# Reshaping a nanobody against L-ectoine synthase

The starting design is a 118-residue nanobody set against L-ectoine synthase from Gordonia neofelifaecis. Every structure and outcome here is computed, and no affinity has been measured.

Target: MIVRSTGEISGTDREVHGETWVSKRIILADDGVGFSHHETTVEPNTETPLHYPDYIEAVWLIDGRGTLVDRDNHRTYRLEPGTMYLLDGHERHSIIAKTTLRMYCVFAPAVPPRAAE

Starting nanobody: QVQLVESGGGLVQAGGSLRLSCAASGSSSIFATMGWYRQAPGKQRDFLAVIKSGGSTKYADSVKGRFTISRDNAKNTAYLQMNSLKVEDTAVYYCAANLSRRALTPYWGQGTQVTVSS

This is the structural model for those sequences.
């Protein structure tokens, strides 16, 4: 059994700082369970283009408002608390944050703690 | 291939200053973020500071006011100016960088030792 809180991992190397986001990595590949679980905060008034061709990602928006843009299928969706989306087609997408977004993200397969050289 | 190499570590007396450098190679693009972490013996690796390509910064509370992160995008290099050093700052200091806005995982350097003596 593994128990971690965001309070425990804040300020550690499990806190990854992107340009428009901060990701607190609760479960990573080194935990050996085949998926990753992250709490991600996205900065307000940003647009973040994303594409994860090697992963399926499920996202559950907990707080905030914005727009999800499916760039592969040319559709948009409103992001609000309770919205869930699944990138089962590895879609190119963008997150447009109106307010700070807080979301839970699951990736399969698991995300490694460091990039390969 | 991407490599991060830290330098500027060493032995310094309490109250002194050091400037660390992190030189990135193997990328034709500047990094979206570059940051510094440290690991004291027997402890976990802790976040210190991050700087975005546009120059905005964020600091851990433990180092605010004493440490300043900066970057030179032309050299693909980040710096950590450390002032008013304390014995508690003794650690291996690591550079981390995310190549792009969409990157999930950072690259890491091998670290540079900083030792603060009383």
């Amino acid at each position: 059994m593994i128990v971690r809180s965001t309070g425990e991992i804040s300020g550690t190397d499990r806190e990854v700082h992107g340009e428009t986001w901060v990701s607190k990595r609760i479960i990573l590949a080194d935990d050996g369970v085949g998926f990753s679980h992250h709490e991600t905060t996205v900065e307000p008034n940003t647009e973040t283009p994303l594409h994860y061709p090697d992963y399926i990602e499920a996202v559950w928006l907990i707080d905030g408002r914005g727009t999800l843009v499916d760039r592969d299928n040319h559709r948009t969706y409103r992001l609000e608390p309770g919205t869930m989306y699944l990138l089962d087609g590895h879609e190119r997408h963008s997150i447009i944050a109106k307010t700070t977004l807080r979301m839970y993200c699951v990736f399969a397969p698991a995300v490694p703690p460091r990039a390969a050289e | 291939q991407v490599q991060l190499v830290e330098s500027g570590g060493g032995l310094v007396q309490a109250g002194g200053s050091l400037r660390l450098s992190c030189a990135a190679s193997g990328s034709s693009s500047i990094f979206a973020t570059m940051g510094w972490y440290r690991q004291a013996p027997g402890k976990q690796r802790d976040f210190l500071a991050v700087i975005k390509s546009g120059g905005s910064t964020k600091y851990a509370d433990s180092v605010k006011g004493r440490f300043t992160i900066s970057r030179d995008n032309a050299k693909n290099t980040a710096y950590l100016q450390m002032n008013s050093l304390k014995v508690e700052d003794t650690a291996v200091y690591y550079c981390a960088a995310n190549l792009s806005r969409r990157a999930l995982t950072p690259y890491w350097g091998q670290g540079t030792q900083v030792t603060v003596s009383s």

Numbering runs sequentially along each chain, without an antibody scheme. The nanobody's framework, CDR1 and CDR2 line the target's Gly11 to Glu19 stretch. CDR3 reaches a patch around target Tyr52, Tyr55, Phe107 and Val111, then follows the target's C-terminal tail. Below, residues belong to the binder unless marked as the target's.

## S100L and T105V

In CDR3, Ser100 has no steady contact, while Thr105 rests against target Pro112, Arg114 and Ala115. The predicted verdict is an improved binder, and both substitutions carry forward.

Val105 keeps those neighbors, which may suit a methyl better than a hydroxyl. Leu100 finds no steady partner, but either substitution could be responsible.

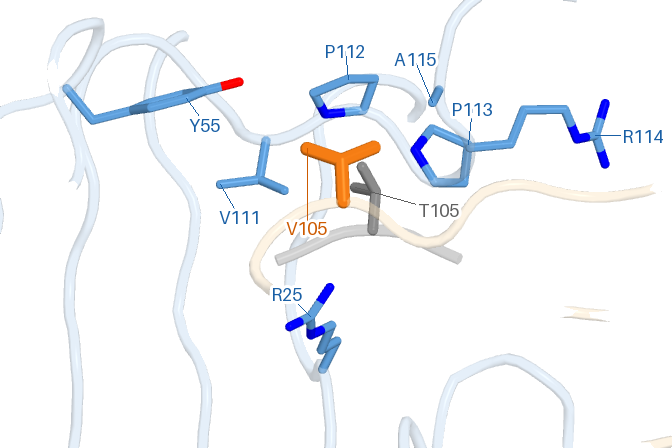
T105V near target Pro112, Arg114 and Ala115, with the old side chain gray, the new orange and the target blue. Only one of the repeated predictions is pictured each time, with dashes for its possible hydrogen bonds; the description keeps to bonds found in a majority of the models.

## T33H and K52R

Thr33 in CDR1 hydrogen-bonds to the backbone of target His17; Lys52 in CDR2 bonds to target Glu19's backbone and pairs with target Glu43. This variant is predicted to bind far less strongly and is dropped.

Arg52 keeps the salt bridge but shifts its hydrogen bond to target Gly18, and Asn98 loses its own to target His17. The larger side chains may crowd this loop.

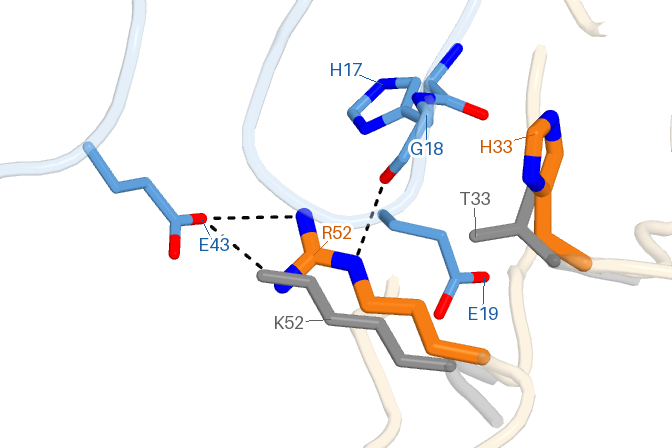
T33H and K52R beside target His17, Gly18, Glu19 and Glu43.

## F31R, R101F and Y107W

Phe31 has no steady contact, Arg101 grazes target His51, and Tyr107 leans on target Ala115. Relative to the best design so far, the trio seems to leave complex formation about unchanged, and is not kept.

Phe101 meets target Pro49 and Trp107 extends to target Ala116 and Glu117, with no evident net benefit.

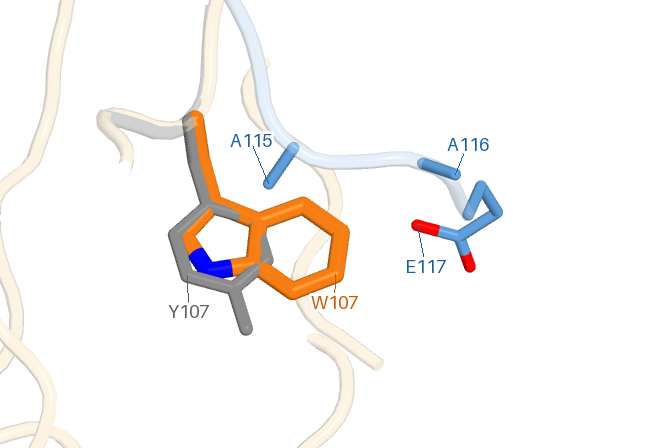
Y107W beside target Ala115, Ala116 and Glu117.

## K58R

Lys58 in CDR2 only brushes target His17 and Val22. The modelled interface after K58R is plausibly as stable as before, so lysine stays.

Arg58 forms a salt bridge with target Glu43, whose value may be offset by the cost of shedding water.

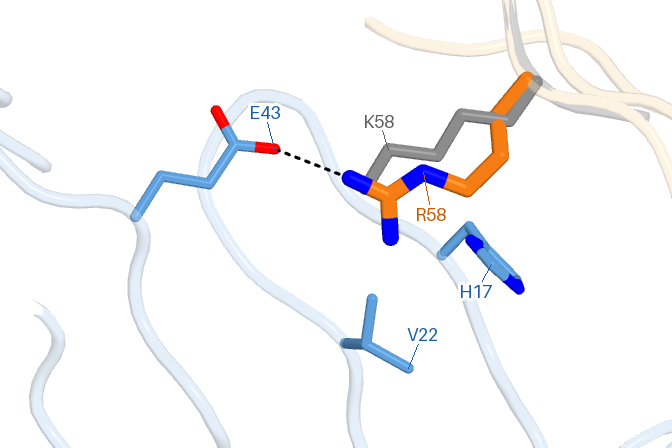
K58R with target His17, Val22 and Glu43.

## V50T, R102M and L104W

Val50 touches target His17, Arg102 skims target His51, Pro53 and Asp54, and Leu104 nestles among target Tyr52, Tyr55, Phe107 and Val111. This candidate is predicted to bind more weakly and is set aside.

Thr50 keeps its contact, Met102 has no steady one, and Trp104 adds target Trp21 while Ala103 loses it. The indole may be too bulky, though it is not tested alone.

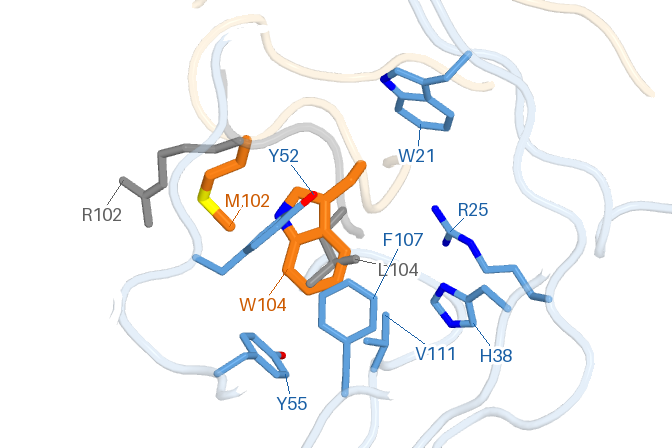
L104W and R102M with target Trp21, Tyr52, Tyr55 and Phe107.

## T33N, G54Y and K58R

Thr33 sits against target His17 and Gly18, Gly54 grazes target Glu19, and Lys58 brushes target His17 and Val22. The computed verdict is an impaired binder, which is discarded.

Asn33 preserves threonine's contacts, Tyr54 gains little, and Arg58 again reaches target Glu43. Since K58R alone appears neutral, suspicion falls on the other two.

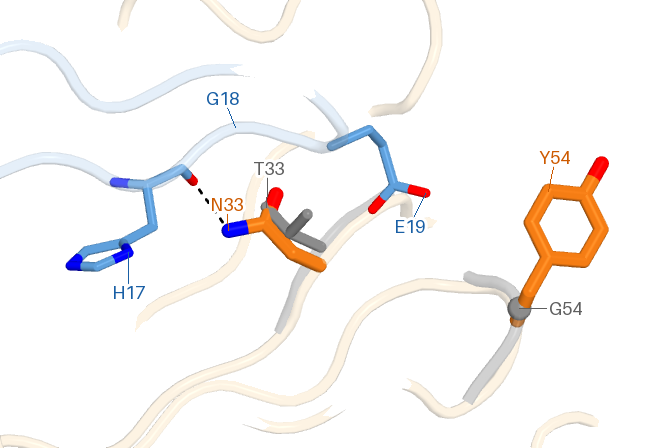
T33N and G54Y near target His17, Gly18 and Glu19.

## G54E and R102I

Gly54 lies at the fringe of target Glu19, and Arg102 near target His51, Pro53 and Asp54. The variant is expected to bind much less strongly and goes no further.

Neither replacement makes a firm contact, so contacts explain little. Adding negative charge and removing positive charge near acidic target residues may be costly.

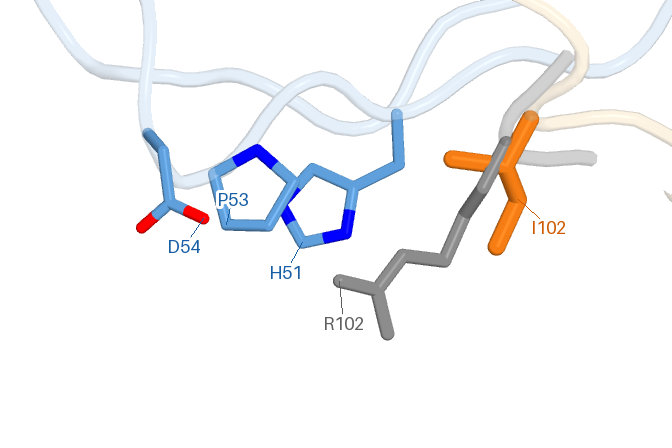
R102I near target His51, Pro53 and Asp54.

## A103P

Ala103 in CDR3 rests on target Trp21. In the model, the substitution seems to favor complex formation, giving a new best design so far.

Pro103 keeps that contact, and framework Tyr37 now touches target Thr12. Proline's ring suits an aromatic face and may hold the loop in a useful shape.

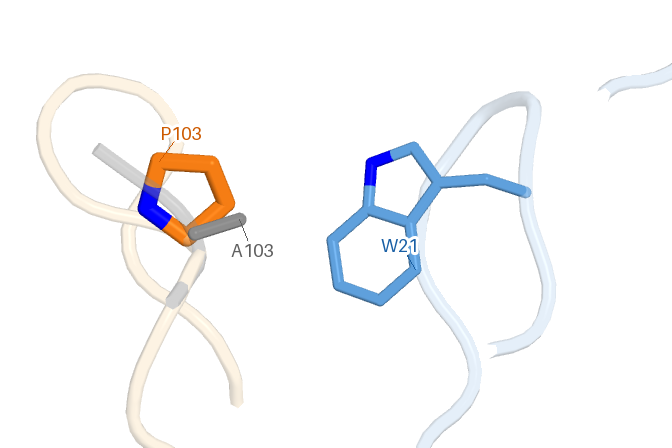
A103P against target Trp21.

## S53H and P103I

Ser53 hydrogen-bonds to target Glu19 through both backbone and side chain, and Pro103 lies on target Trp21. The resulting interface is predicted to be less stable, so both originals stay.

His53 retains only the backbone bond. Ile103 adds target Leu50 but lacks proline's rigidity; either loss could matter.

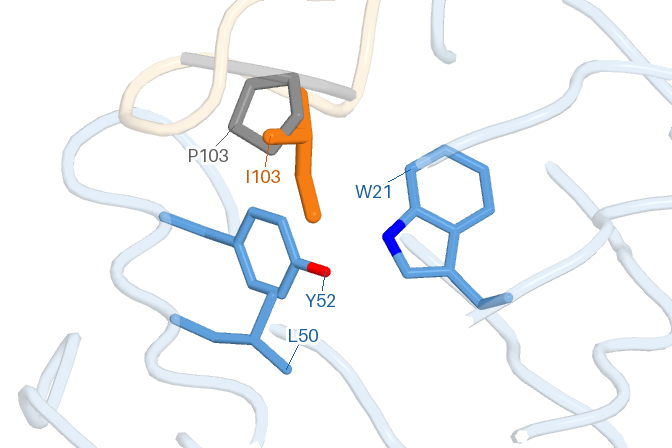
P103I with target Trp21, Leu50 and Tyr52.

## L104F and Y107P

Leu104 fills the aromatic patch and bonds through its backbone to target Arg25, while Tyr107 touches target Ala115. Binding is predicted to be far weaker, and the pair is dropped.

The pose shifts, leaving Phe104 just grazing target Tyr55 and Pro107 loosely beside the tail. A rigid ring in the patch or a constrained backbone may unseat CDR3.

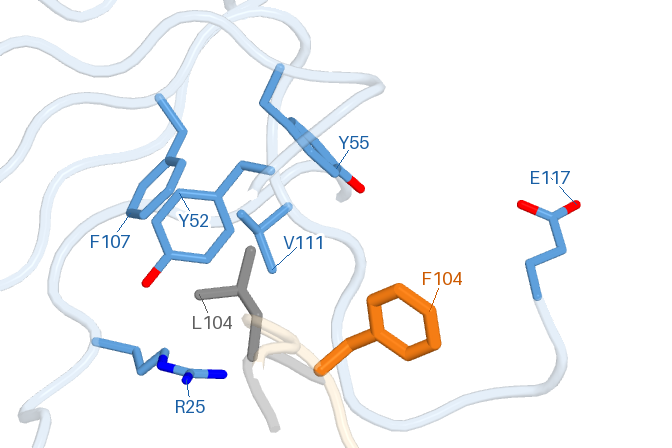
L104F with target Arg25, Tyr52, Tyr55, Phe107 and Val111.

## T33K and P106W

Thr33 holds the target's His17 to Glu19 segment; Pro106 touches target Val16 and shares a backbone hydrogen bond with target Ala115. The predicted verdict is a badly impaired binder, which is not kept.

The complex cannot be placed with confidence, so new contacts are unknown. Both sites may lack room for large side chains.

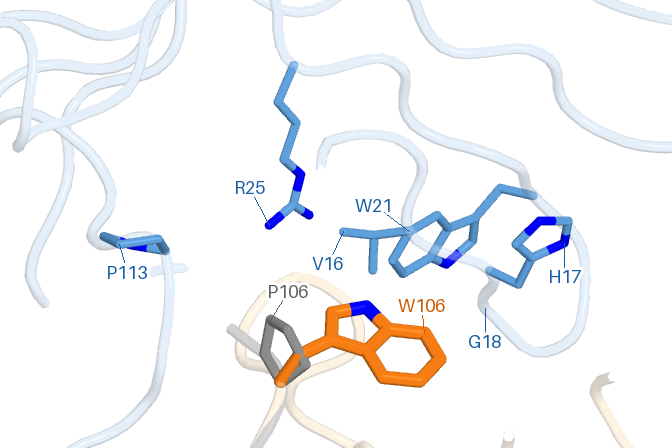
P106W laid onto the earlier design's pose, near target Val16, Trp21 and Arg25.

## A32K and V105I

Ala32 contacts target Glu19, and Val105 lies along target Pro112, Arg114 and Ala115. This variant is predicted to bind less strongly and is set aside.

Lys32 touches target Glu19 without forming a salt bridge, and Ile105 adds target Val111. These contacts do not explain the decline.

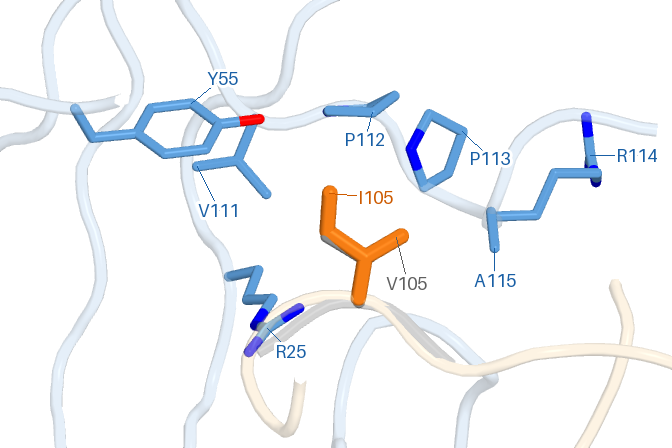
V105I near target Val111, Pro112, Arg114 and Ala115.

## P103R and P106I

These prolines rest on target Trp21 and Val16, respectively. Replacing them seems to disfavor complex formation in the model, so both remain.

Arg103 leaves the tryptophan to hydrogen-bond with target Pro49's backbone, while Ile106 keeps its predecessor's contacts. Lost ring packing and a floppier loop are likely contributors.

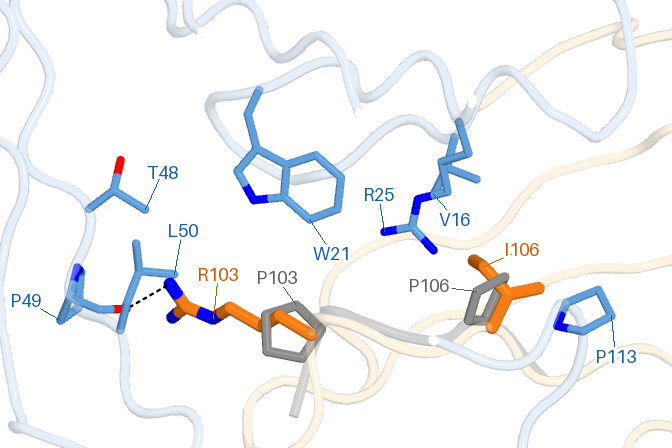
P103R and P106I with target Val16, Trp21 and Pro49.

## L104S and V105W

Leu104 occupies the aromatic patch, with Val105 next door on the target's tail. The new modelled interface is plausibly far less stable, and the candidate is discarded.

Ser104 keeps the backbone bond to target Arg25 but gives up the patch. Trp105 moves onto target Tyr52, Tyr55 and Val111, apparently a poor stand-in for leucine.

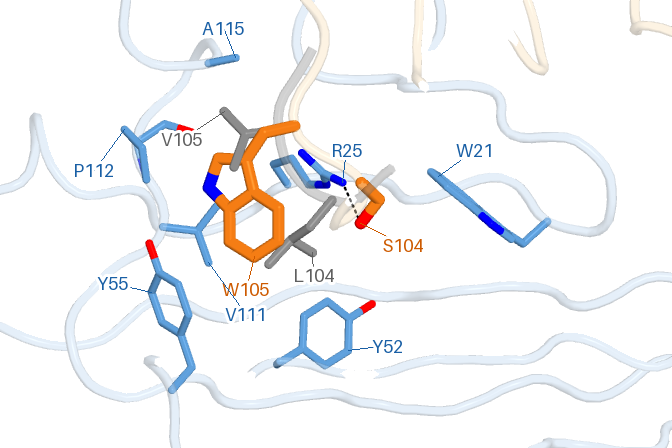
L104S and V105W with target Trp21, Arg25, Tyr52, Tyr55 and Val111.

## S53Y and V105Y

Ser53 bonds to target Glu19, and Val105 contacts target Pro112, Arg114 and Ala115. Weaker binding is predicted, so neither substitution is kept.

Tyr53 loses the side-chain hydrogen bond, as histidine does. Tyr105 adds target Val111, but Pro103 comes off target Trp21, perhaps displaced by the extra bulk.

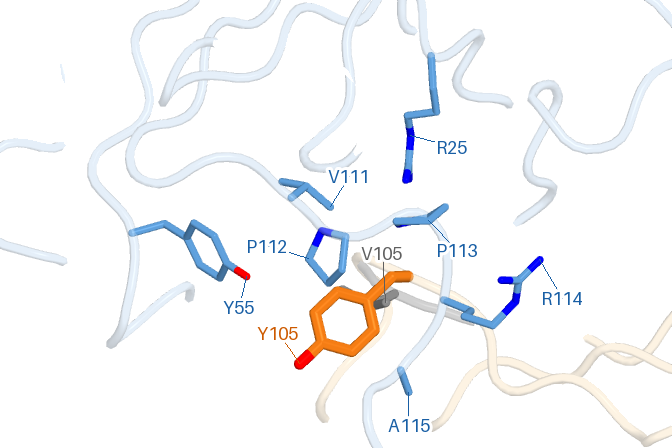
V105Y beside target Val111, Pro112, Arg114 and Ala115.

## P103G, L104F and Y107D

Pro103 meets target Trp21, Leu104 the aromatic patch, and Tyr107 target Ala115. The computed verdict is a greatly impaired binder, and the trio is dropped.

Phe104 stays in the patch this time, but Gly103 and Asp107 scarcely reach their partners. Lost packing and glycine's flexibility may both contribute.

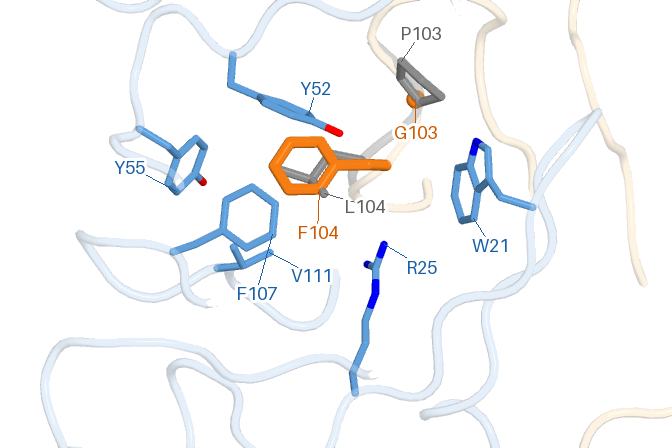
P103G and L104F with target Trp21, Tyr52, Tyr55 and Phe107.

## I30S, A32G and N98L

Ile30 has no steady contact, Ala32 touches target Glu19, and Asn98 in CDR3 hydrogen-bonds to target His17's backbone. This variant is predicted to bind more strongly and becomes the best design so far.

Leu98 trades that bond for contact with target Val16 and Trp21, and Leu100 now meets target Glu19. Ser30 stays unengaged and Gly32 makes only slight contact. Burying nonpolar surface is a plausible explanation, though N98L is never isolated.

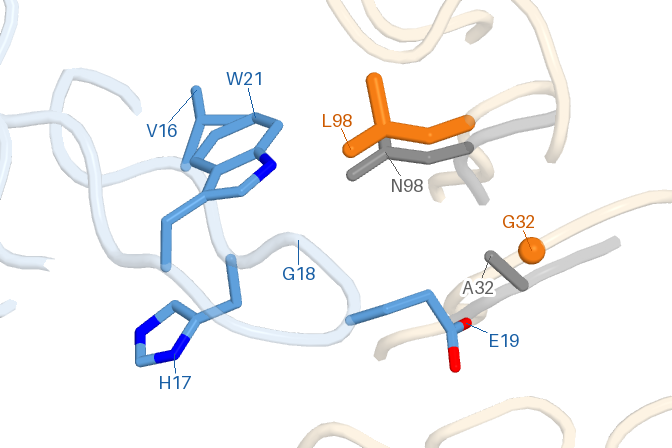
N98L and A32G with target Val16, His17, Glu19 and Trp21.

## V105I

Val105 still lies against target Pro112, Arg114 and Ala115. Isoleucine seems to leave complex formation unaffected, so valine stays.

Ile105 again adds target Val111, to no apparent benefit. This points toward A32K as the earlier pair's problem, although the background has since changed.

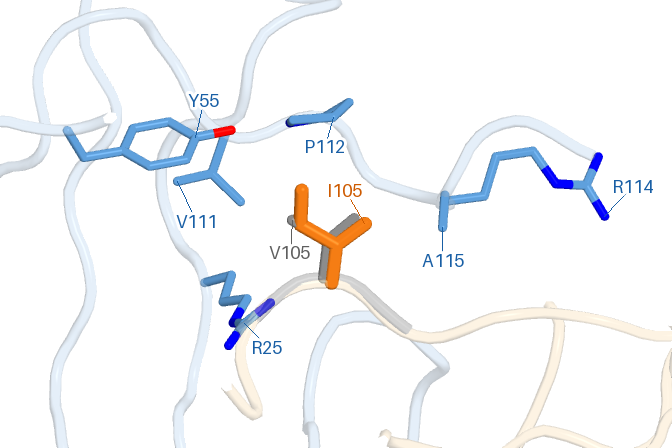
V105I with target Val111, Pro112, Arg114 and Ala115.

## The resulting design

The best design overall carries I30S, A32G, N98L, S100L, A103P and T105V. Its modelled interface is confident, and it is predicted to bind far better than the start.

Final nanobody: QVQLVESGGGLVQAGGSLRLSCAASGSSSSFGTMGWYRQAPGKQRDFLAVIKSGGSTKYADSVKGRFTISRDNAKNTAYLQMNSLKVEDTAVYYCAALLLRRPLVPYWGQGTQVTVSS

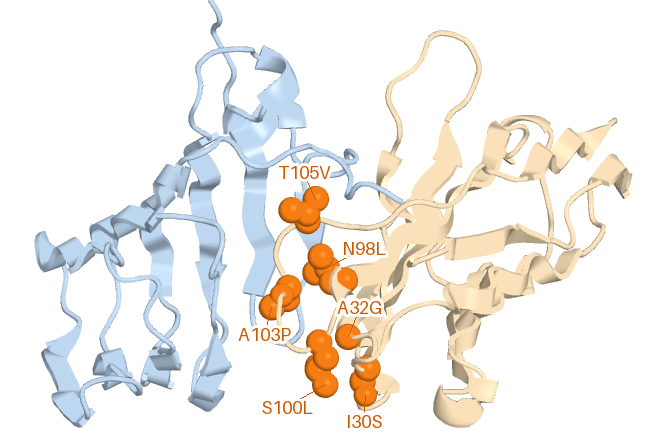
The final complex, with the target pale blue, the binder pale orange and the changed side chains as orange spheres.

## What this target wants

The predictions favor compact, nonpolar side chains in CDR3: Leu98 against target Val16 and Trp21, Pro103 on that same tryptophan, Leu104 in the aromatic patch, and valine or isoleucine at 105 along the tail, followed by Pro106.

Around target His17 to Glu19, they favor keeping small hydrogen-bonding residues at 33 and 53, with Lys52 reaching target Glu43. Framework Tyr37, Arg45, Phe47 and Trp108 support the interface, though none is varied.

Candidates with extra bulk at 33, 53, 54 or 104, aromatics at 105, or either proline replaced all fare worse in the predictions. Those changes come in combinations, so individual blame is uncertain. Extra contacts or another salt bridge do not by themselves bring a predicted gain.